# A nanobody interface on a Sel1 repeat protein

A phenylalanine stood out on the helical face of the target, a Sel1 repeat family protein from an unclassified Saccharibacter, in a nonpolar patch bordered by lysines and asparagines. The binder was a 112-residue nanobody. All structures and binding effects described here were predicted by computation, and none was measured.

Target sequence: MENHFMKRSFLTLPLVIALTTSAAISQSLPPDDHQNVASLQSAADQGNSDAQLKLGIMYFNGQEVPQNEAKAAEWFQKSADQGDENAQKALKALFR

Starting nanobody: EVQLVESGGGLVQAGGSLRLSCVASGIDLSDNWLAWYRQPPGNERDWVATIIGSITDQADSVKGRFTVSRDNAKNTLYLQMNSLEPEDTATYYCWDFDDYIWGQGTLVTVSS

The predicted pose of the binder on its target:
């Protein structure tokens, strides 16, 4: 009884999952960028090299966090250690 | 022989748009860490936007209005400026972190 209905109904529920992304879109509207920094920080901690590079840029410019070149270098290094050539260039530019 | 040359500045009414260009000669911008800065009259240079690889970021004051991009085939850095406000009035400079060189600047004046 449940197996029949759930099997067919849940094949169409992917569209409902798309509707739950509208809640995520709503969450991306909040006025401050704390969520963006927190998302970037989480992704960077989990090893996402693009997030690590972006976080390094944010510390370098003082974007949404206090400017801190030492922290920028740390994040650039983590991204560079994963082979990100842009992060390698960022480190080279910082240390000349 | 190495230089960056900005262009596209001018007088524009508030709410208007401009696209700035920064053309490089003697160096290749395609892999470089690049930025736009601006100097309002009587003030210091402030950071506007950054690009490295496919990663970009913008200052809070221009977020959602300005977009930085690069055209590798033309060796050119761009700044698309929309919804301009009088406080955007400044001389705009491109900067190359890899080669440690500034452009000469292009003046943007936004009238109300």
């Amino acid at each position: 009884m449940e197996n029949h209905f759930m099997k067919r109904s849940f094949l169409t529920l992917p569209l409902v999952i798309a509707l739950t992304t509208s809640a995520a879109i709503s969450q991306s509207l909040p006025p401050d960028d704390h969520q963006n920094v927190a998302s970037l920080q989480s992704a960077a901690d989990q090893g996402n090299s693009d997030a690590q590079l972006k976080l390094g840029i944010m510390y370098f410019n003082g974007q949404e966090v206090p400017q801190n070149e030492a922290k920028a270098a740390e994040w650039f290094q983590k991204s560079a250690d994963q082979g990100d050539e842009n992060a390698q260039k960022a480190l080279k530019a910082l240390f000349r | 022989e190495v230089q960056l040359v900005e262009s596209g500045g001018g007088l524009v009414q508030a709410g208007g748009s401009l696209r700035l260009s920064c053309v490089a000669s003697g160096i290749d911008l395609s892999d470089n860490w690049l930025a736009w800065y601006r100097q309002p009259p009587g003030n210091e240079r402030d950071w506007v936007a950054t690009i490295i690889g496919s990663i970009t970021d913008q200052a809070d004051s221009v977020k959602g209005r300005f977009t930085v991009s690069r055209d590798n085939a033309k060796n050119t850095l761009y700044l698309q400026m929309n919804s301009l406000e009088p406080e955007d009035t400044a001389t705009y400079y491109c900067w190359d972190f890899d080669d440690y060189i500034w452009g000469q600047g292009t003046l943007v004046t936004v009238s109300s």

Numbering runs sequentially along each chain, without an antibody scheme. Initially, that phenylalanine, target Phe60, met binder Trp33 and Phe97. Binder Thr50, Ile52 and Ile55 lay against the helices, and binder Asp98 formed a salt bridge with target Lys89. Each candidate was made from, and compared with, the best design so far, called the template.

## CDR1 and CDR2

The computed binding call for Asp31 to Asn, in CDR1, was a gain. Both side chains rested against target Lys89, so the local contact did not explain the benefit, although the pose shifted and binder Trp102 reached target Met6. This candidate became the template.

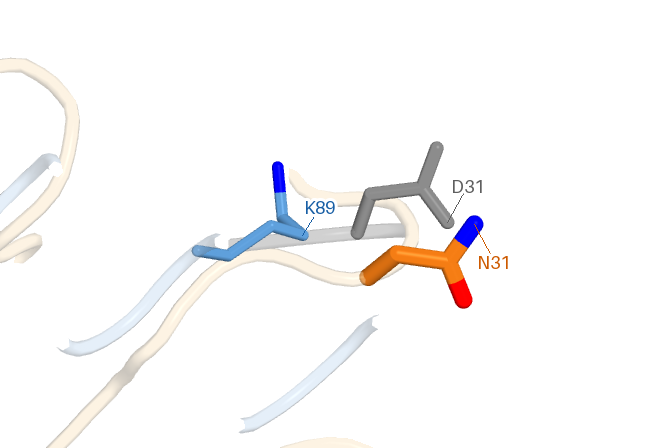
Asp31 to Asn beside target Lys89, with the old side chain in gray (overlaid on the new pose), the new one in orange and the target in blue. Only one of the repeated predictions is pictured each time, with dashes for its possible hydrogen bonds; the text follows the consensus of the predictions, so the two can differ.

With Ile55 to Thr in place in CDR2, predicted engagement was worse than the template's. Isoleucine had lain against target Asp50, Leu53 and Lys54, and the candidate could not be placed reliably. Reduced nonpolar surface may have mattered in this template.

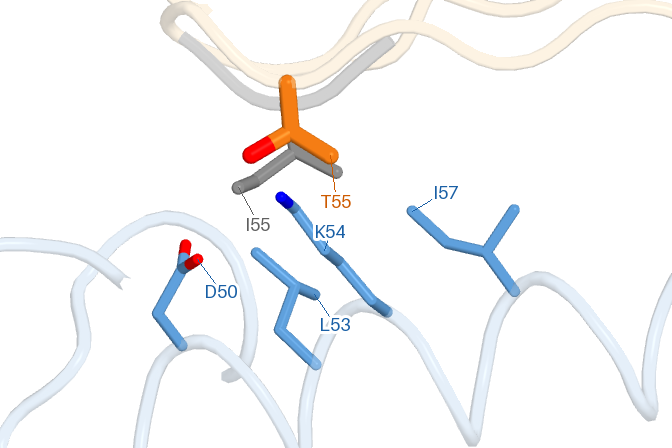
Ile55 to Thr, with target Asp50, Leu53, Lys54 and Ile57.

For Ile52 to Asn, also in CDR2, the modelled consequence for complex formation was a large loss. Isoleucine had contacted target Leu53, Ile57 and Asn86. No dependable pose emerged, but an amide probably suited those aliphatic neighbours poorly.

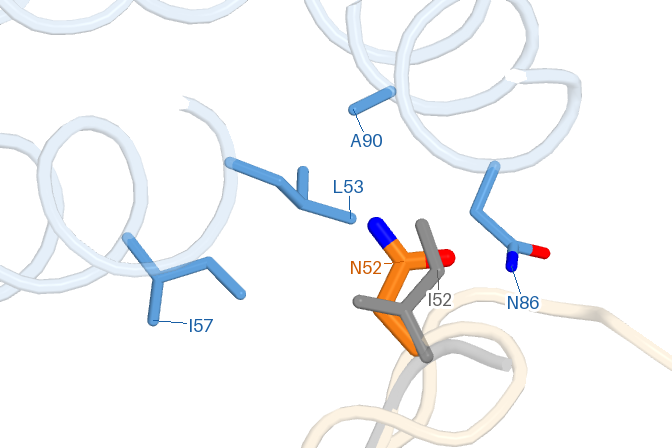
Ile52 to Asn on the earlier pose, with target Leu53, Ile57, Asn86 and Ala90.

Ser54 to Thr was expected to leave the complex about as strong as before. Neither CDR2 residue held a steady target contact. The pose moved and binder Trp102 left target Met6, suggesting that this contact mattered little. The template was kept.

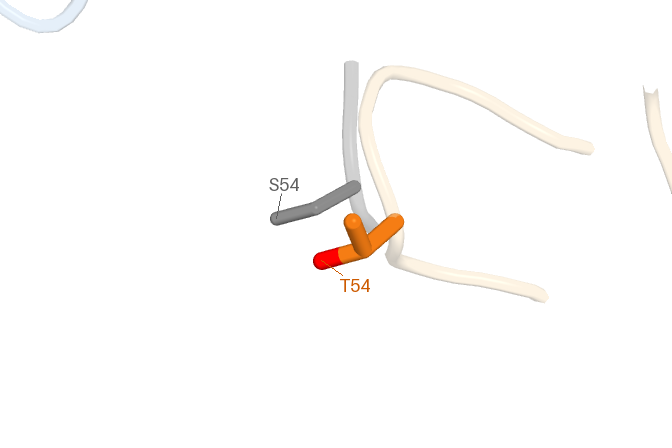
Ser54 to Thr, with no target residue near enough to draw.

## CDR3 and the CDR2 surface near target Ile57

The predicted call for Phe97 to Leu with Asp99 to Ala, both in CDR3, was a large loss. Phe97 had leaned on target Phe60, while Asp99 only grazed target Arg96. The new arrangement was uncertain, and neither replacement could be blamed alone.

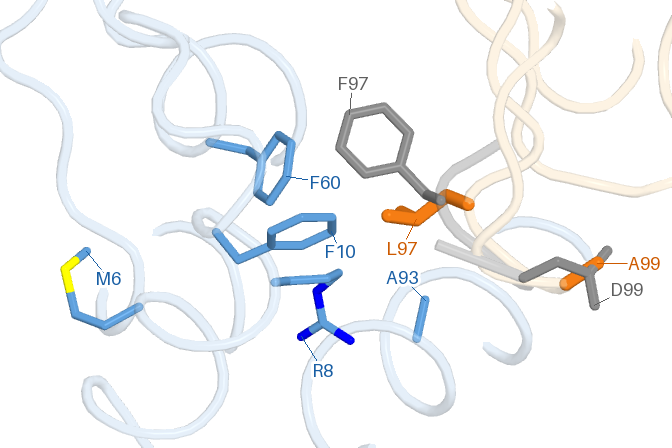
Phe97 to Leu and Asp99 to Ala, with target Met6, Phe10, Phe60 and Ala93.

With Asp99 to Tyr and Tyr100 to Phe in CDR3, the target was engaged less well in the model. Position 99 lost its faint contact with target Arg96, while the ring at 100 kept Arg96 and added target Ala93. The binder shifted, parting Trp102 from target Met6. These changes offered no clear explanation.

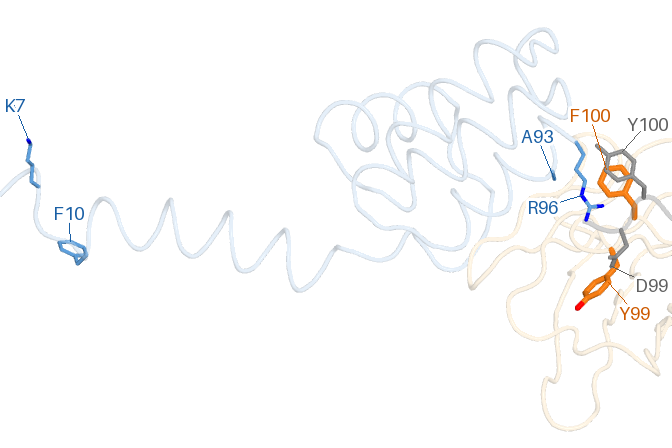
Asp99 to Tyr and Tyr100 to Phe, with target Lys7, Phe10, Ala93 and Arg96.

The computed consequence of Thr50 to Ala, in CDR2, was a loss. Threonine had only brushed target Ile57 and Asn61 in the template, yet alanine left the pose unresolved. Threonine may have helped to shape this surface.

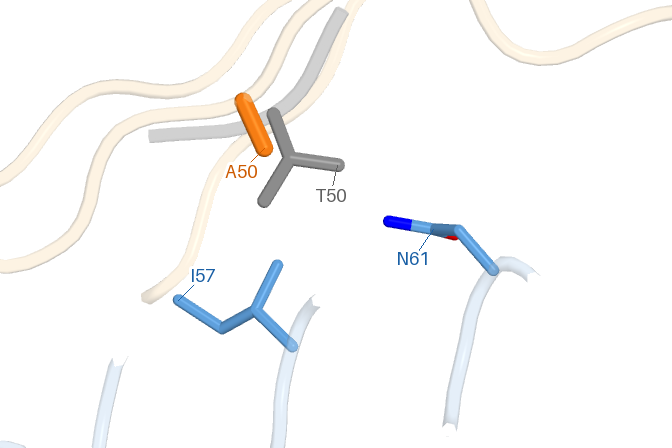
Thr50 to Ala, with target Ile57 and Asn61.

Ile55 to Lys was expected to weaken the complex greatly. No reliable arrangement succeeded isoleucine's packing against target Asp50, Leu53 and Lys54. A flexible, positive side chain plausibly fitted badly beside Leu53 and Lys54, despite the nearby acid.

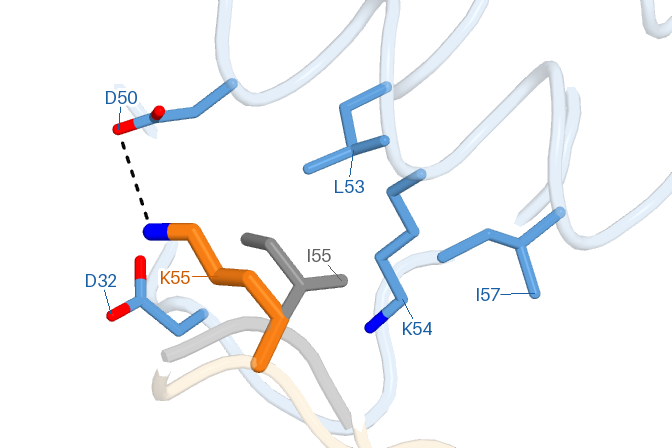
Ile55 to Lys, with target Asp50, Leu53, Lys54 and Ile57.

The modelled call for Thr50 to Ser with Asp99 to Asn was a loss. Serine kept a marginal contact with target Asn61 but not Ile57, and position 99 left target Arg96. In the shifted pose, binder Asn31 gained a backbone hydrogen bond with target Lys89, while binder Ile55 lost target Lys54. Looser CDR2 packing was one possible cause.

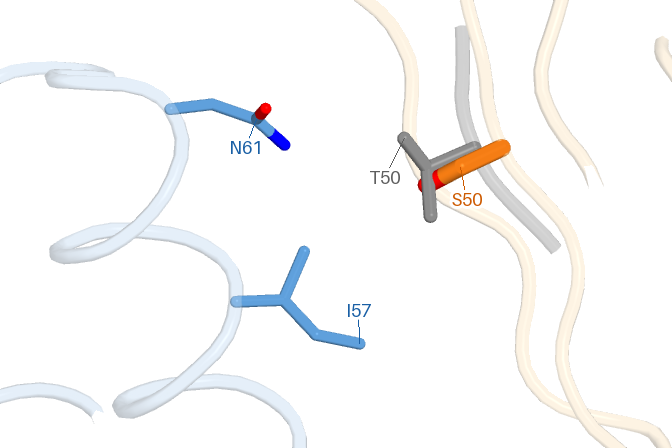
Thr50 to Ser, with target Ile57 and Asn61.

With Tyr100 to Phe and Ile101 to Val in CDR3, predicted engagement fell below the template's. Tyrosine had rested on target Arg96, and Ile101 had no steady target partner. The candidate's placement was doubtful, leaving the loss unexplained.

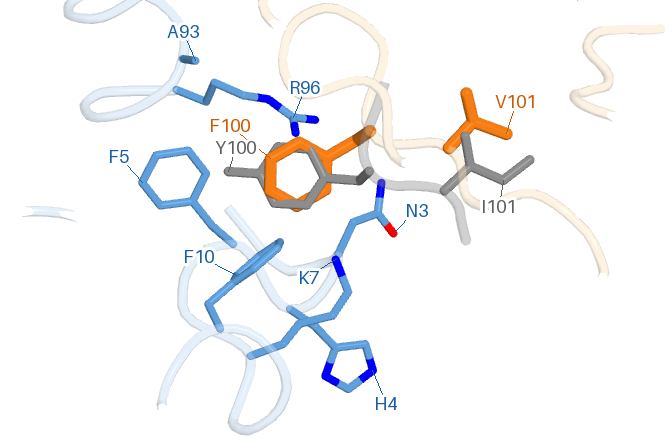
Tyr100 to Phe and Ile101 to Val, with target Phe5, Lys7, Ala93 and Arg96.

## Binder positions 52 and 97 and their neighbours

For Ile52 to His, the predicted consequence was a large loss. No trustworthy pose was found, and a polar ring was probably a poor substitute for aliphatic packing against target Leu53 and Ile57.

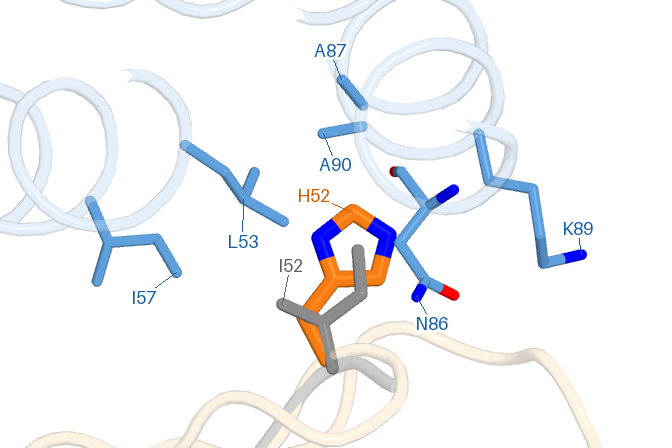
Ile52 to His on the earlier pose, with target Leu53, Ile57, Asn86 and Ala90.

Thr56 to Ile in CDR2, together with Phe97 to Ser, was expected to weaken the complex. Position 56 lost its backbone hydrogen bond with target Lys54, and position 97 exchanged target Phe60 for glancing contacts with Ala93 and Arg96. The repositioned binder made new contacts, including a hydrogen bond from its Tyr37 to target Asn61, but lost the salt bridge to target Lys89. The losses apparently outweighed the additions.

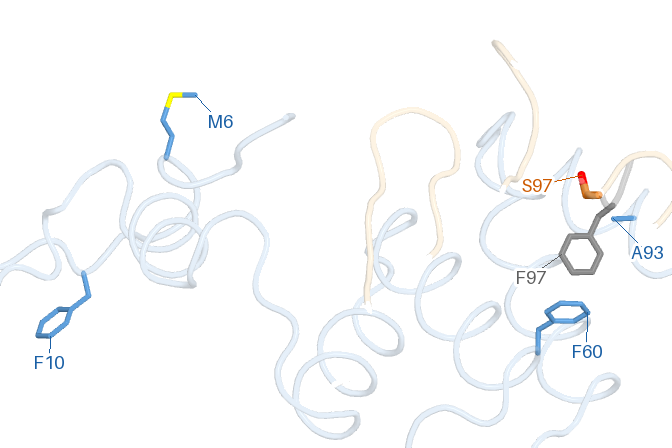
Phe97 to Ser, with target Met6, Phe10, Phe60 and Ala93.

The computed call for Ile52 to Tyr was a large loss. The pose was again indeterminate. The space bounded by target Leu53, Ile57 and Asn86 seemed to suit a compact hydrocarbon better than a bulky phenol.

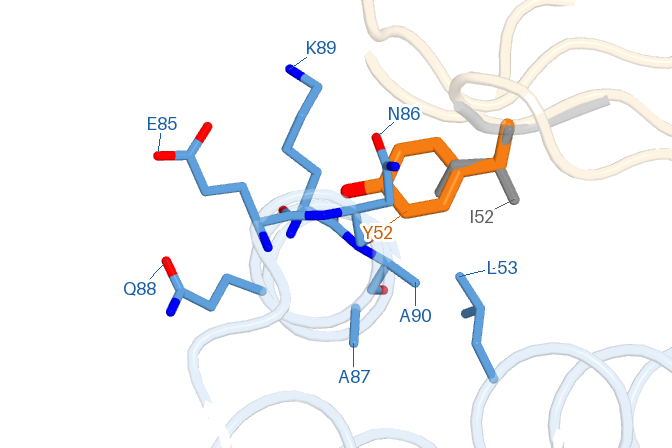
Ile52 to Tyr on the earlier pose, with target Leu53, Asn86, Lys89 and Ala90.

With Thr50 to Leu in place, modelled engagement was worse than the template's. Threonine's light contacts with target Ile57 and Asn61 gave way to an unsettled pose. Since alanine had also lost, threonine's particular size and shape may have mattered.

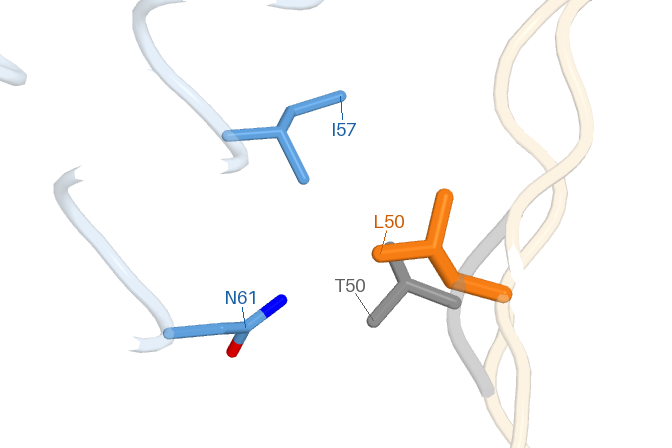
Thr50 to Leu, with target Ile57 and Asn61.

For Phe97 to Gln, the predicted consequence for complex formation was a large gain. Where the ring had met target Phe60, glutamine lay against target Ala93 and hydrogen-bonded to its backbone. As the pose adjusted, binder Trp33 moved from target Ala93 to Leu94, binder Ile52 reached target Phe76, and binder Trp102 left target Met6. An amide long enough to reach the helix backbone probably accounted for the benefit. This candidate became the template.

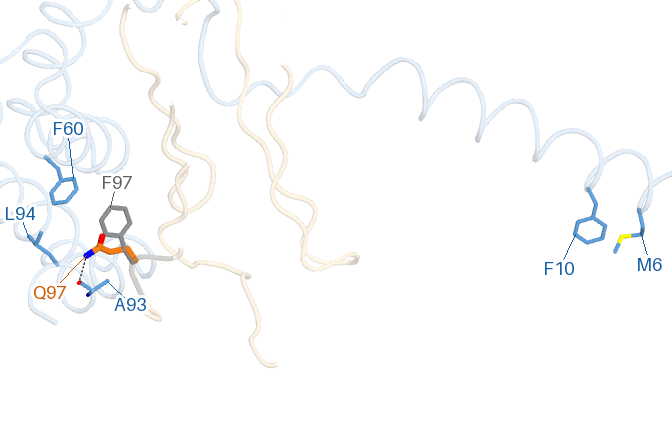
Phe97 to Gln, with target Phe60, Ala93 and Leu94.

Ile52 to Thr with Gln97 to Met was expected to weaken the complex greatly. Ile52 had by then contacted target Leu53, Ile57, Phe76, Asn86 and Ala90. Threonine offered less nonpolar surface, and methionine lacked the amide to bond with target Ala93. No credible pose resulted, and either replacement could have been responsible.

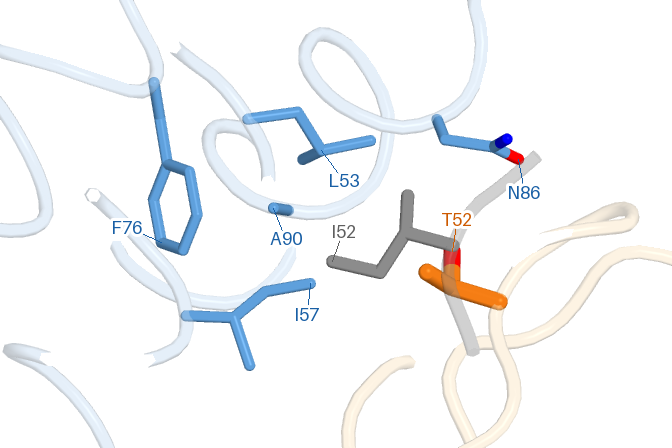
Ile52 to Thr, with target Leu53, Ile57, Phe76, Asn86 and Ala90.

## Around target Lys89 and Ala93

The modelled call for Asn32 to Ser, in CDR1, was a large loss. Asparagine had hydrogen-bonded to target Lys89, which the shorter serine scarcely reached. Despite some new packing elsewhere, binder Ile52 lost target Phe76 and binder Gln97 lost its bond to target Ala93, suggesting that Asn32 helped to seat the other loops.

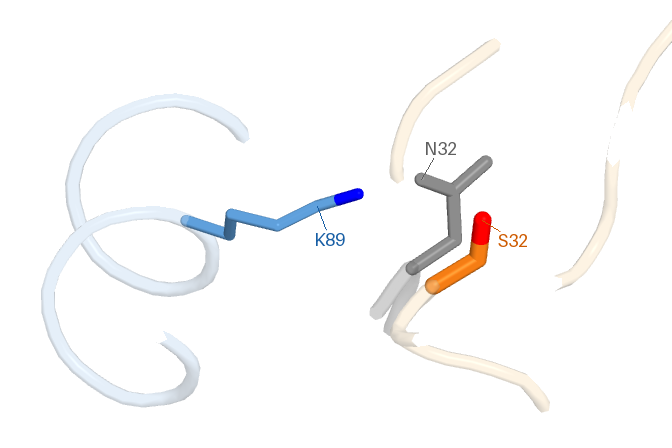
Asn32 to Ser, with target Lys89.

With Ala59 to Thr in CDR2 and Asp98 to Trp in CDR3, predicted engagement was far worse. Position 59 still only skimmed target Gln63. Tryptophan kept the backbone hydrogen bond with target Arg96 and covered Lys89, Ala90 and Ala93, but the salt bridge disappeared. Binder Asn32 also lost its bond to Lys89, and binder Trp33 and Ile52 lost some packing. Depriving the lysine of polar partners may have been costly, though neither replacement was tested alone.

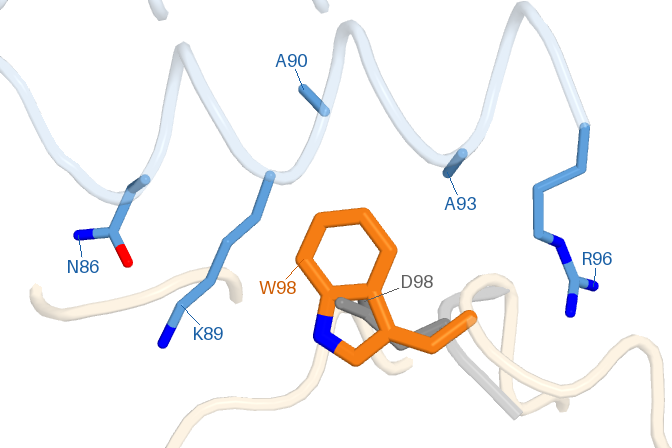
Asp98 to Trp, with target Lys89, Ala90, Ala93 and Arg96.

For Ile55 to Thr with Tyr100 to Arg, the computed consequence was a gain. Threonine kept target Leu53 and Lys54, gave up Asp50 and Ile57, and hydrogen-bonded to Asn86. Tyr100 had no steady contact in this template, whereas arginine bonded to the backbone of target Ala93, Leu94 and Arg96, plausibly suiting the free carbonyls at a helix end. Binder Tyr37 gained a bond to target Asn61, while binder Asn32 lost its bond to target Lys89. Threonine alone had lost earlier, but the template had since changed, so credit could not be divided. Both replacements were kept.

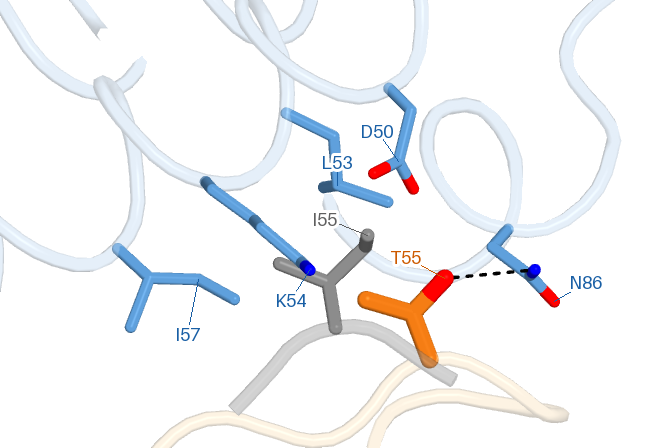
Ile55 to Thr, with target Asp50, Leu53, Lys54, Ile57 and Asn86.

## The interface as a whole

The best design combined Asp31 to Asn, Ile55 to Thr, Phe97 to Gln and Tyr100 to Arg. Its interface was modelled with confidence, and its predicted binding far surpassed that of the starting nanobody.

Final sequence: EVQLVESGGGLVQAGGSLRLSCVASGIDLSNNWLAWYRQPPGNERDWVATIIGSTTDQADSVKGRFTVSRDNAKNTLYLQMNSLEPEDTATYYCWDQDDRIWGQGTLVTVSS

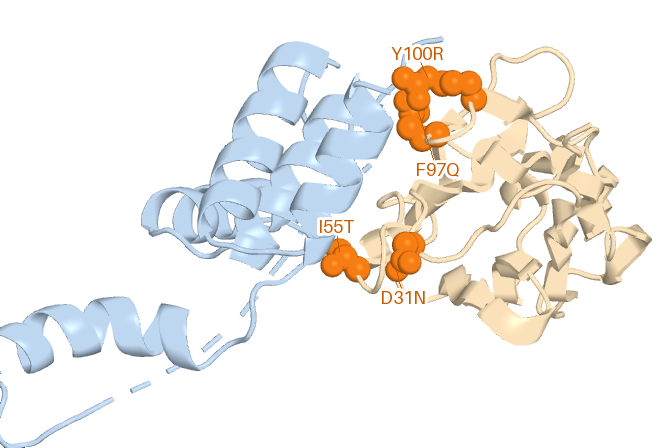
The final complex, with the target pale blue, the binder pale orange and the side chains that differ from the start as orange spheres.

The predictions favored a nonpolar centre with polar side chains around it. Binder Trp33, never varied, covered target Phe60, Phe76, Ala90, Ala93 and Leu94, while binder Trp47, also untested, lay over target Ile57, Asn61 and Gln63. In CDR2, isoleucine was strongly preferred at 52 and threonine preferred at 50. In CDR3, long hydrogen-bond donors suited the backbone around target Ala93: glutamine at 97, although it retained only packing in the final model, and arginine at 100, introduced together with Thr55. Near target Lys89, the predictions favored asparagine at binder positions 31 and 32 and, less certainly, aspartate at 98. They argued against polar or aromatic residues at 52, alanine or leucine at 50, lysine at 55 and serine at 32.